Student: The target is a GyrI-like domain-containing protein from Bacteroidota, with this sequence: MANYKAVISENAEKPYAALRREVAQQEIPNEIPPLVDVLLNLLQEANIKPNGECFFRYISCSNDGQMVIEAGFPVEKVDLKSEIIQFGSFPEGKYLSVIHDGDYGNLIEAHKYLENYAKTNNLTLDESKTESGVVWGSRAEIYLTEPDLTPIEDWKTEVSFLLK

The starting minibinder is: QDIIAEFFKNVENEEEAKEALKELFDYFMENYDFDDDDDDDFWSILKLIAFFYYAYRLIRRRLQ

Backbone model:
């Protein structure tokens, strides 16, 4: 059993650049992970440097299983319009987070842990549930280690939820 | 256990990598042990993202 330590923090707005996709479950292996490299190449061409770790942000999930996901990197805020790159931000606010150590197969336990922690402590997650699905204010996984360069026992992944 | 390495042992380009990823997806969906509480599509997707992020990083390193 992972030994999670929930953290509540006040975060400033954190600008990022991302690529956004709407995908069904079976499209994920080929459509989502490669976006990290695609984005890095686009940022290099635009002379924009990441200033933080790779993340996946879950925007919404419809009842029929379509998900809107962003793959991105924090960057300094820029006044650039792009038809391809989504320039957004993690909103200023309170966040509930935890660091997941080790194998990604158990990363879902970090998500479940935080949802239960919020419930137990009367914290309200910033989310909207409707008959058509769910939309999150911010739900993200931040990859603190590079999985291909790091032994599995040393992997660290942050899971972070925006609170109301 | 090198199940990911087995799927990629003959991969030489991006098209073959995409086909190998599809085969790994089918294998994952048929053989990976899901928690009985995970009947929501979202939870299944969470397991897929991280697992295939790792697989993708290994493929990219191999192709370089």
């Amino acid at each position: 059993m992972a030994n999670y330590k929930a953290v509540i923090s006040e975060n400033a707005e954190k600008p990022y650049a991302a690529l956004r996709r709407e995908v069904a479950q079976q499209e994920i292996p080929n459509e989502i992970p490669p976006l990290v490299d695609v984005l890095l190449n686009l940022l290099q061409e635009a002379n924009i440097k990441p200033n933080g770790e790779c993340f996946f942000r879950y925007i919404s999930c419809s009842n029929d299983g379509q998900m809107v996901i962003e793959a991105g990197f924090p960057v300094e805020k820029v006044d650039l319009k792009s038809e391809i790159i989504q320039f957004g931000s993690f909103p200023e606010g309170k966040y509930l987070s935890v660091i997941h150590d080790g194998d990604y197969g158990n990363l879902i336990e970090a998500h479940k842990y935080l949802e239960n922690y919020a419930k137990t402590n009367n914290l309200t997650l910033d989310e909207s549930k409707t008959e058509s699905g769910v939309v999150w204010g911010s739900r993200a996984e931040i990859y603190l280690t590079e999985p291909d360069l790091t032994p599995i026992e040393d992997w660290k992944t942050e899971v972070s939820f925006l609170l109301k | 256990q090198d199940i990911i390495a087995e799927f990629f042992k003959n991969v030489e380009n991006e098209e073959e990598a995409k086909e190998a990823l599809k085969e790994l997806f089918d294998y994952f969906m048929e053989n990976y042990d899901f928690d009985d509480d995970d009947d929501d599509d979202f939870w299944s997707i969470l397991k897929l993202i991280a697992f295939f992020y790792y697989a993708y990083r290994l493929i990219r390193r191999r192709l370089q």

Tutor: The structures and binding effects we discuss, however plausible, are predictions rather than measurements.

Student: The first variant changes the binder's serine 44 to tyrosine and tyrosine 56 to methionine. Ser44 grazes target Gln25, while Tyr56 lies against target Pro33 and Pro34 and hydrogen-bonds to Asp37. How does it fare?

Tutor: It scores below the parent sequence, the best design so far. No reliable bound structure emerges, so the cause is unclear.

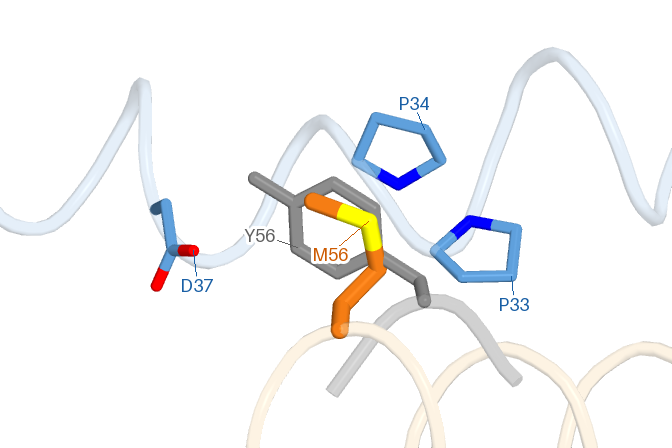
Tyrosine 56 to methionine near target Pro33, Pro34 and Asp37, with the old side chain gray, the new one orange and target residues blue. Only one of the repeated predictions is pictured each time, with dashes for its possible hydrogen bonds; some don't hold up in repeat predictions, and the text doesn't count them.

Student: What about phenylalanine 25 to leucine, isoleucine 45 to glutamine and leucine 46 to asparagine? The originals touch, respectively, target Gln25, Gln26 and Pro29; Gln25, Ile28 and Met67; and Tyr58 and His111.

Tutor: The calculation strongly disfavors this and cannot place the binder confidently. Burying amides where hydrocarbon sat may be costly.

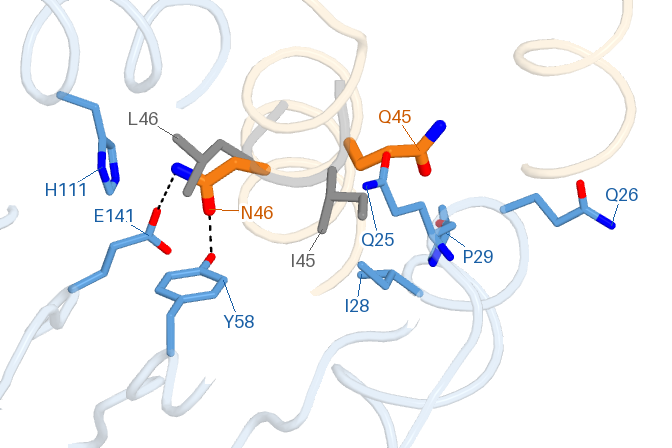
Leucine 46 to asparagine and isoleucine 45 to glutamine, near target Ile28, Tyr58 and His111.

Student: Next come phenylalanine 42 to leucine and arginine 60 to phenylalanine. Phe42 meets target Tyr58, Met67, Trp136 and Arg139; Arg60 forms a salt bridge with target Asp37.

Tutor: This scores below the parent sequence, again with an uncertain placement. Losing either the aromatic ring or the charge pair could be responsible.

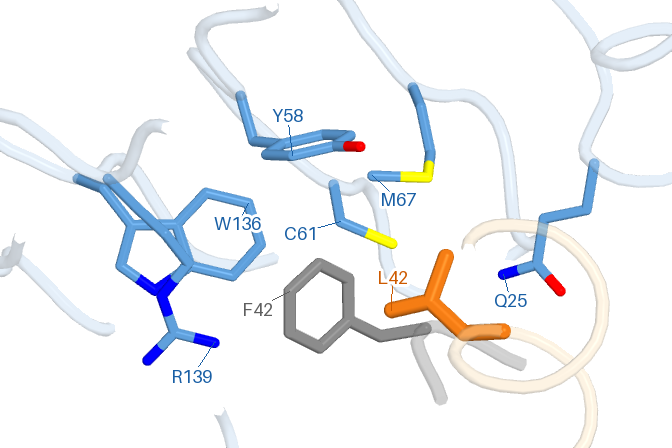
Phenylalanine 42 to leucine, near target Tyr58, Met67, Trp136 and Arg139.

Student: And glutamate 23 to aspartate with tyrosine 54 to phenylalanine? Glu23 has no steady target contact; Tyr54 rests on target Tyr104 and Trp155.

Tutor: The calculation favors the pair, and both carry forward. Phe54 keeps those partners and adds target Asp103 and Ile152. Since Asp23 stays out of contact, the ring's fit is the likelier explanation.

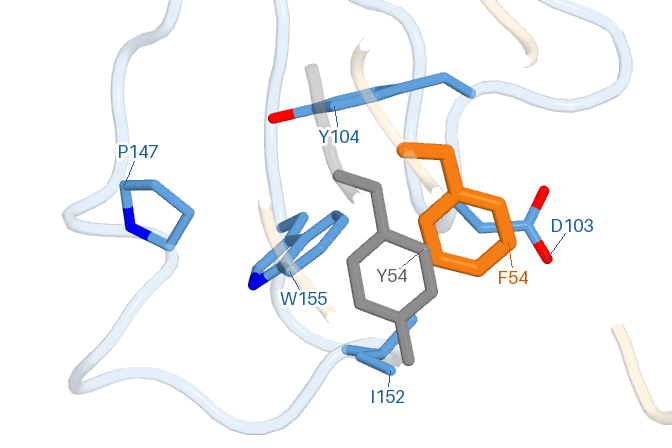
Tyrosine 54 to phenylalanine, near target Asp103, Tyr104, Ile152 and Trp155.

Student: Suppose we combine leucine 46 to asparagine with leucine 58 to tryptophan. Leu46 sits against target Tyr58 and His111, and Leu58 brushes target Ile152.

Tutor: That scores far below the parent sequence, with no dependable complex. Both Asn46 variants suggest this site prefers a nonpolar group, though neither isolates it.

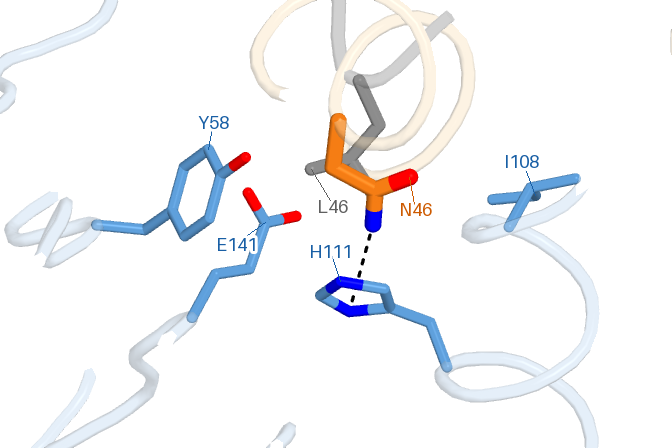
Leucine 46 to asparagine, near target Tyr58, Ile108 and His111.

Student: How about aspartate 41 to proline, serine 44 to valine and leucine 46 to isoleucine? Asp41 touches target Gly65, Ser44 skims Gln25, and Leu46 contacts Tyr58 and His111.

Tutor: Together they score above the parent sequence and are kept. Pro41 adds target Asn63, Val44 settles against Gln25, and Ile46 also reaches Ile108. Fuller nonpolar packing may help, but the credit cannot be divided.

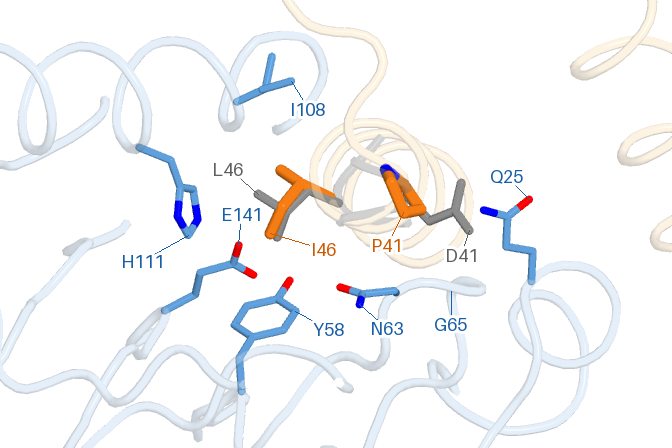
Leucine 46 to isoleucine and aspartate 41 to proline, near target Asn63, Gly65, Tyr58 and Ile108.

Student: Now leucine 21 to tyrosine and isoleucine 45 to serine. Leu21 only grazes target Pro29 and Asn30; Ile45 lies against Gln25, Ile28, Gly65 and Met67.

Tutor: This variant is favored and becomes the parent sequence. Ser45 hydrogen-bonds to target Gln25 and the Gly65 backbone, while binder Tyr21 and Lys18 engage target Asn30. These polar partners may compensate for the lost hydrocarbon.

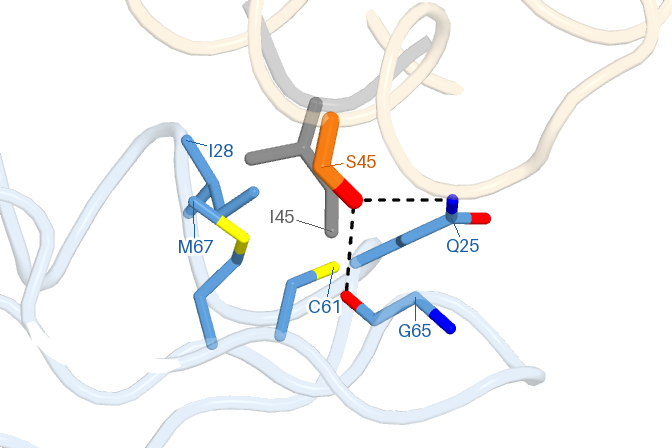
Isoleucine 45 to serine, near target Gln25, Gly65 and Met67.

Student: Consider serine 45 to asparagine, tyrosine 53 to aspartate and tyrosine 56 to tryptophan. Ser45 makes those hydrogen bonds, Tyr53 nestles among target Pro33, Phe56, Tyr104 and Tyr143, and Tyr56 meets Pro33, Pro34 and Asp37.

Tutor: The result scores far below the parent sequence. Asn45 and Trp56 preserve the hydrogen bonds, but Asp53 hardly reaches the target. Replacing a ring with a charge in that aromatic pocket is the likeliest cause.

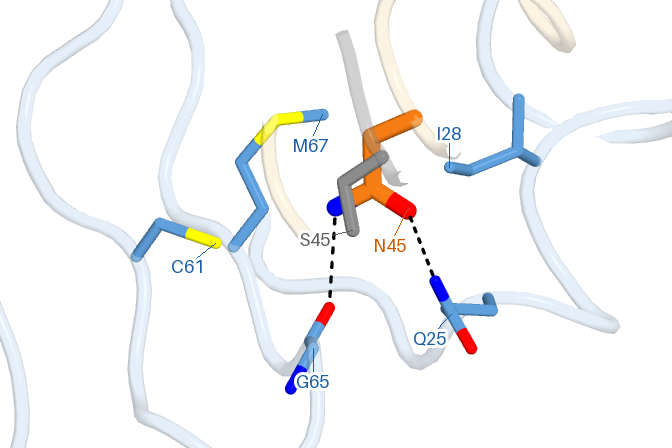
Serine 45 to asparagine, near target Gln25, Ile28, Gly65 and Met67.

Student: What of glutamine 1 to methionine, lysine 22 to alanine and tryptophan 43 to tyrosine? Gln1 and Lys22 lightly touch target Asp103 and Asn30, respectively; Trp43 covers Ile108, His111, Lys112 and Glu115.

Tutor: They are disfavored. Tyr43 gains a hydrogen bond to target Glu115 but loses His111, and the contacts with Asn30 disappear. Tryptophan's broader ring may suit this target helix better.

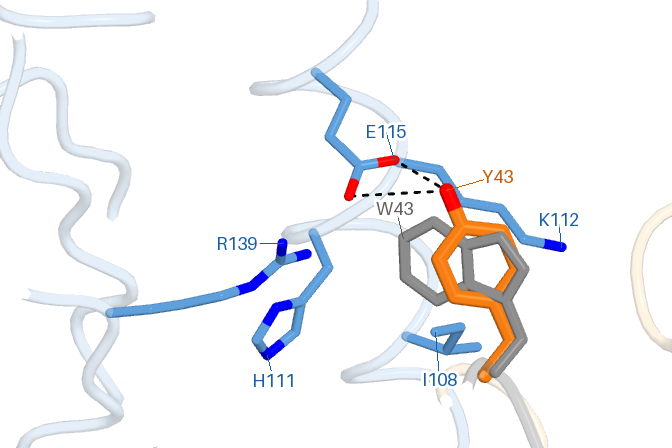
Tryptophan 43 to tyrosine, near target Ile108, His111, Lys112 and Glu115.

Student: Then proline 41 to leucine, tyrosine 53 to phenylalanine and tyrosine 56 to valine? Pro41 touches target Asn63 and Asp64, its backbone bonding to Gln25. Tyr53 occupies the aromatic pocket, and Tyr56 spans target Pro33, Pro34 and Asp37.

Tutor: This scores about level with the parent sequence, which stays. Leu41 keeps the backbone bond, Phe53 adds target Val36 and Cys54, and Val56 retains only Pro33. Gains and losses may cancel.

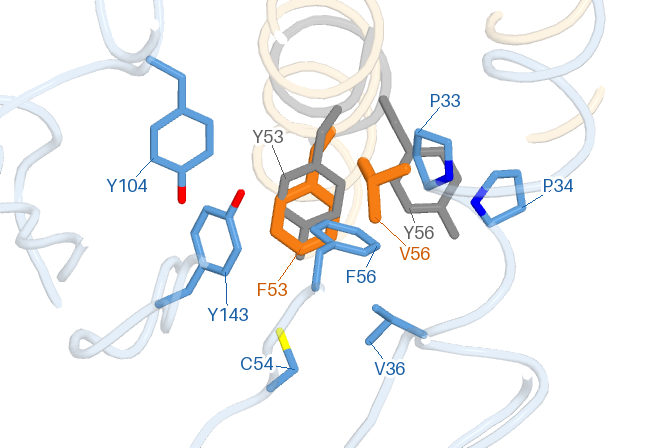
Tyrosine 53 to phenylalanine and tyrosine 56 to valine, near target Pro33, Val36, Phe56 and Tyr143.

Student: Take serine 45 to threonine and phenylalanine 52 to methionine. Ser45 bonds to target Gln25 and Gly65; Phe52 leans on Pro29.

Tutor: The calculation has no real preference, so neither is adopted. Thr45 keeps the bond to target Gln25 but not Gly65, and Met52 still covers Pro29. Both positions seem to allow some variation.

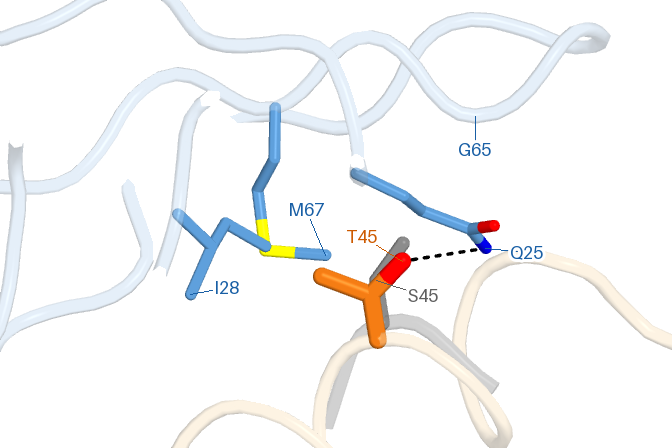
Serine 45 to threonine, near target Gln25, Gly65 and Met67.

Student: What happens with aspartate 38 to asparagine, lysine 47 to glutamate and phenylalanine 54 to proline? Asp38 forms a salt bridge with target Lys112, Lys47 touches Ile108, and Phe54 contacts Asp103, Tyr104, Ile152 and Trp155.

Tutor: The variant scores below the parent sequence. Asn38 reduces the salt bridge to a hydrogen bond, while Glu47 keeps its contact. Pro54 loses target Asp103 and Ile152 and probably strains the binder's helix.

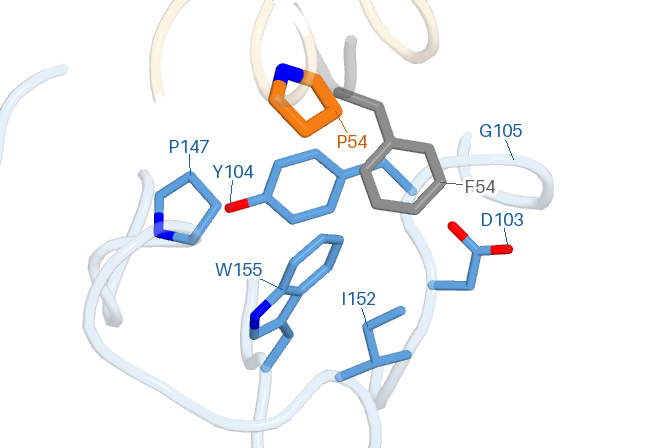
Phenylalanine 54 to proline, near target Asp103, Tyr104, Ile152 and Trp155.

Student: And tyrosine 21 to phenylalanine, serine 45 to isoleucine and phenylalanine 54 to tyrosine? Tyr21 touches target Asn30, Ser45 bonds to Gln25 and Gly65, and Phe54 sits by Asp103, Tyr104, Ile152 and Trp155.

Tutor: They are neither favored nor disfavored, and the parent sequence stands. Phe21 adds target Pro29, Ile45 trades hydrogen bonds for packing that includes Ile28, and Tyr54 keeps only Ile152 and Trp155. So neither Ser45 nor Phe54 appears indispensable.

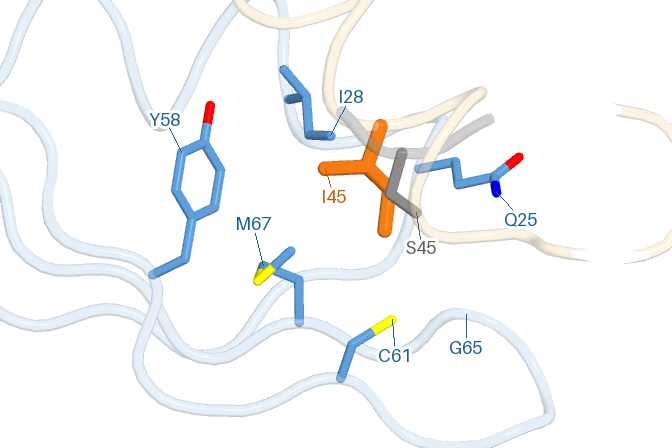
Serine 45 to isoleucine, near target Gln25, Ile28, Gly65 and Met67.

Student: Next are aspartate 37 to glutamate, phenylalanine 52 to tyrosine and arginine 57 to leucine. Binder Asp37 skims target Lys112, Phe52 rests on Pro29, and Arg57 touches Pro147 and pairs with Asp148.

Tutor: The calculation disfavors them. Glu37 gains a salt bridge to target Lys112, Tyr52 keeps Pro29, and Leu57 meets Tyr104, Pro147 and Trp155. Losing arginine's charge beside Asp148, along with the Asn30 contacts, may outweigh those gains.

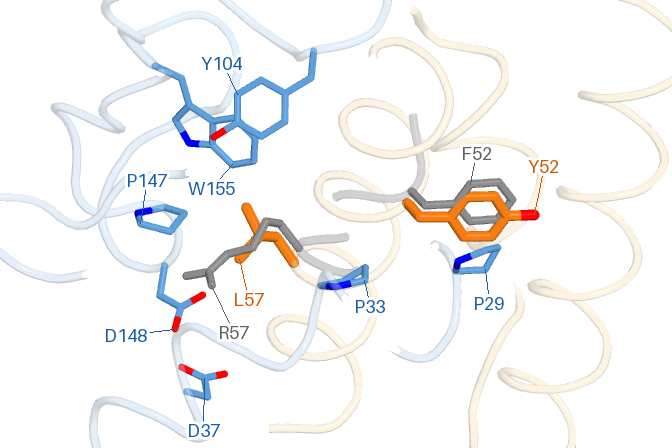
Arginine 57 to leucine and phenylalanine 52 to tyrosine, near target Pro29, Tyr104, Pro147 and Asp148.

Student: How do isoleucine 49 to proline and phenylalanine 52 to isoleucine fare? Ile49 sits among target Ile28, Phe56, Tyr58 and Ile69, and Phe52 against Pro29.

Tutor: They score far below the parent sequence, without a trustworthy bound structure. Proline lacks the amide hydrogen that a helix needs, so it probably distorts the binding helix at a central hydrophobic contact.

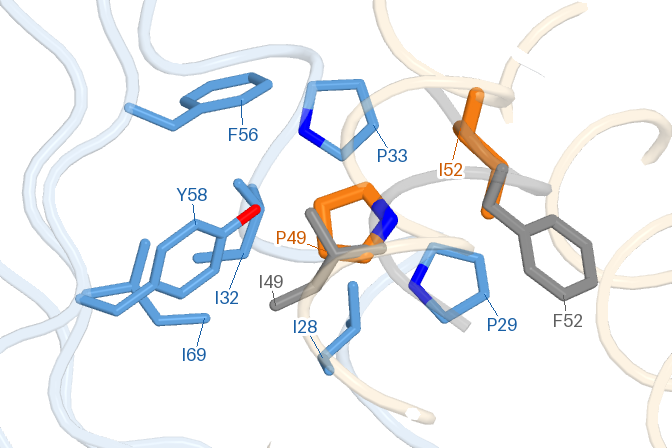
Isoleucine 49 to proline and phenylalanine 52 to isoleucine, near target Ile28, Pro29, Phe56 and Tyr58.

Student: What about proline 41 to glycine, phenylalanine 42 to tyrosine and tyrosine 53 to phenylalanine? Pro41 meets target Gln25, Asn63 and Asp64; Phe42 meets Cys61, Trp136 and Arg139; and Tyr53 meets Pro33, Phe56, Tyr104 and Tyr143.

Tutor: These score above the parent sequence and are retained. Gly41 makes little contact, but Tyr42 hydrogen-bonds to target Glu115 and reaches Val134, while Phe53 adds Val36. Placing a hydroxyl beside a carboxylate and removing one from a hydrophobic pocket could both help.

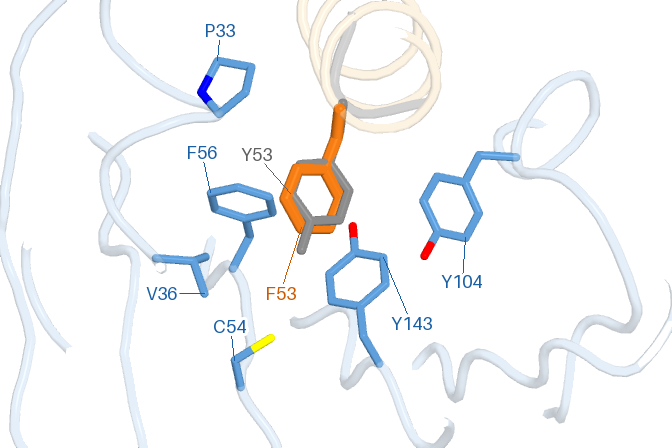
Tyrosine 53 to phenylalanine, near target Pro33, Val36, Phe56, Tyr104 and Tyr143.

Student: Which design is best overall?

Tutor: That last variant, which scores far above the start and has a confidently predicted interface: QDIIAEFFKNVENEEEAKEAYKDLFDYFMENYDFDDDDDDGYWVSIKLIAFFFFAYRLIRRRLQ

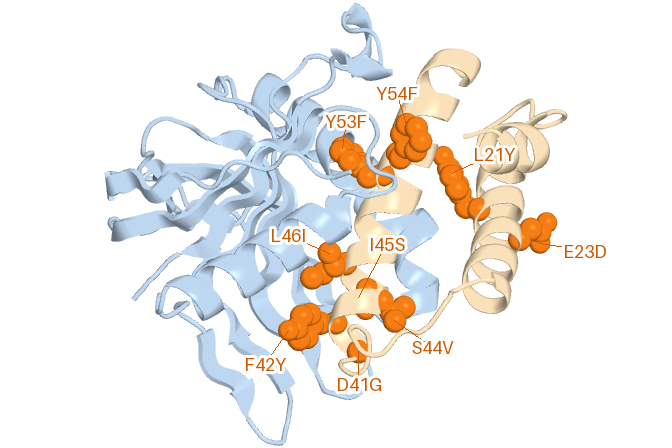
The final complex, with the target pale blue, the binder pale orange and side chains that differ from the start as orange spheres.

Student: What does this target want from a binder?

Tutor: The predictions favor an unbroken helix with a hydrophobic face, although the substitutions come in groups and individual roles are inferred. Binder Ile46 and Ile49 supply aliphatic packing around target Tyr58. Aromatic rings suit binder positions 42, 43, 53 and 54: tyrosine near target Trp136 and Glu115, tryptophan over His111, and phenylalanines beside Phe56 and Trp155.

Around that core, the calculation favors keeping binder Arg57 and Arg60 near target Asp148 and Asp37. Position 45 accepts serine, threonine or isoleucine, and position 52 phenylalanine or methionine. The substitutions to avoid, on these predictions, are asparagine at 46, aspartate at 53, smaller side chains at 42 or 43, and proline within the helix at 49 or 54.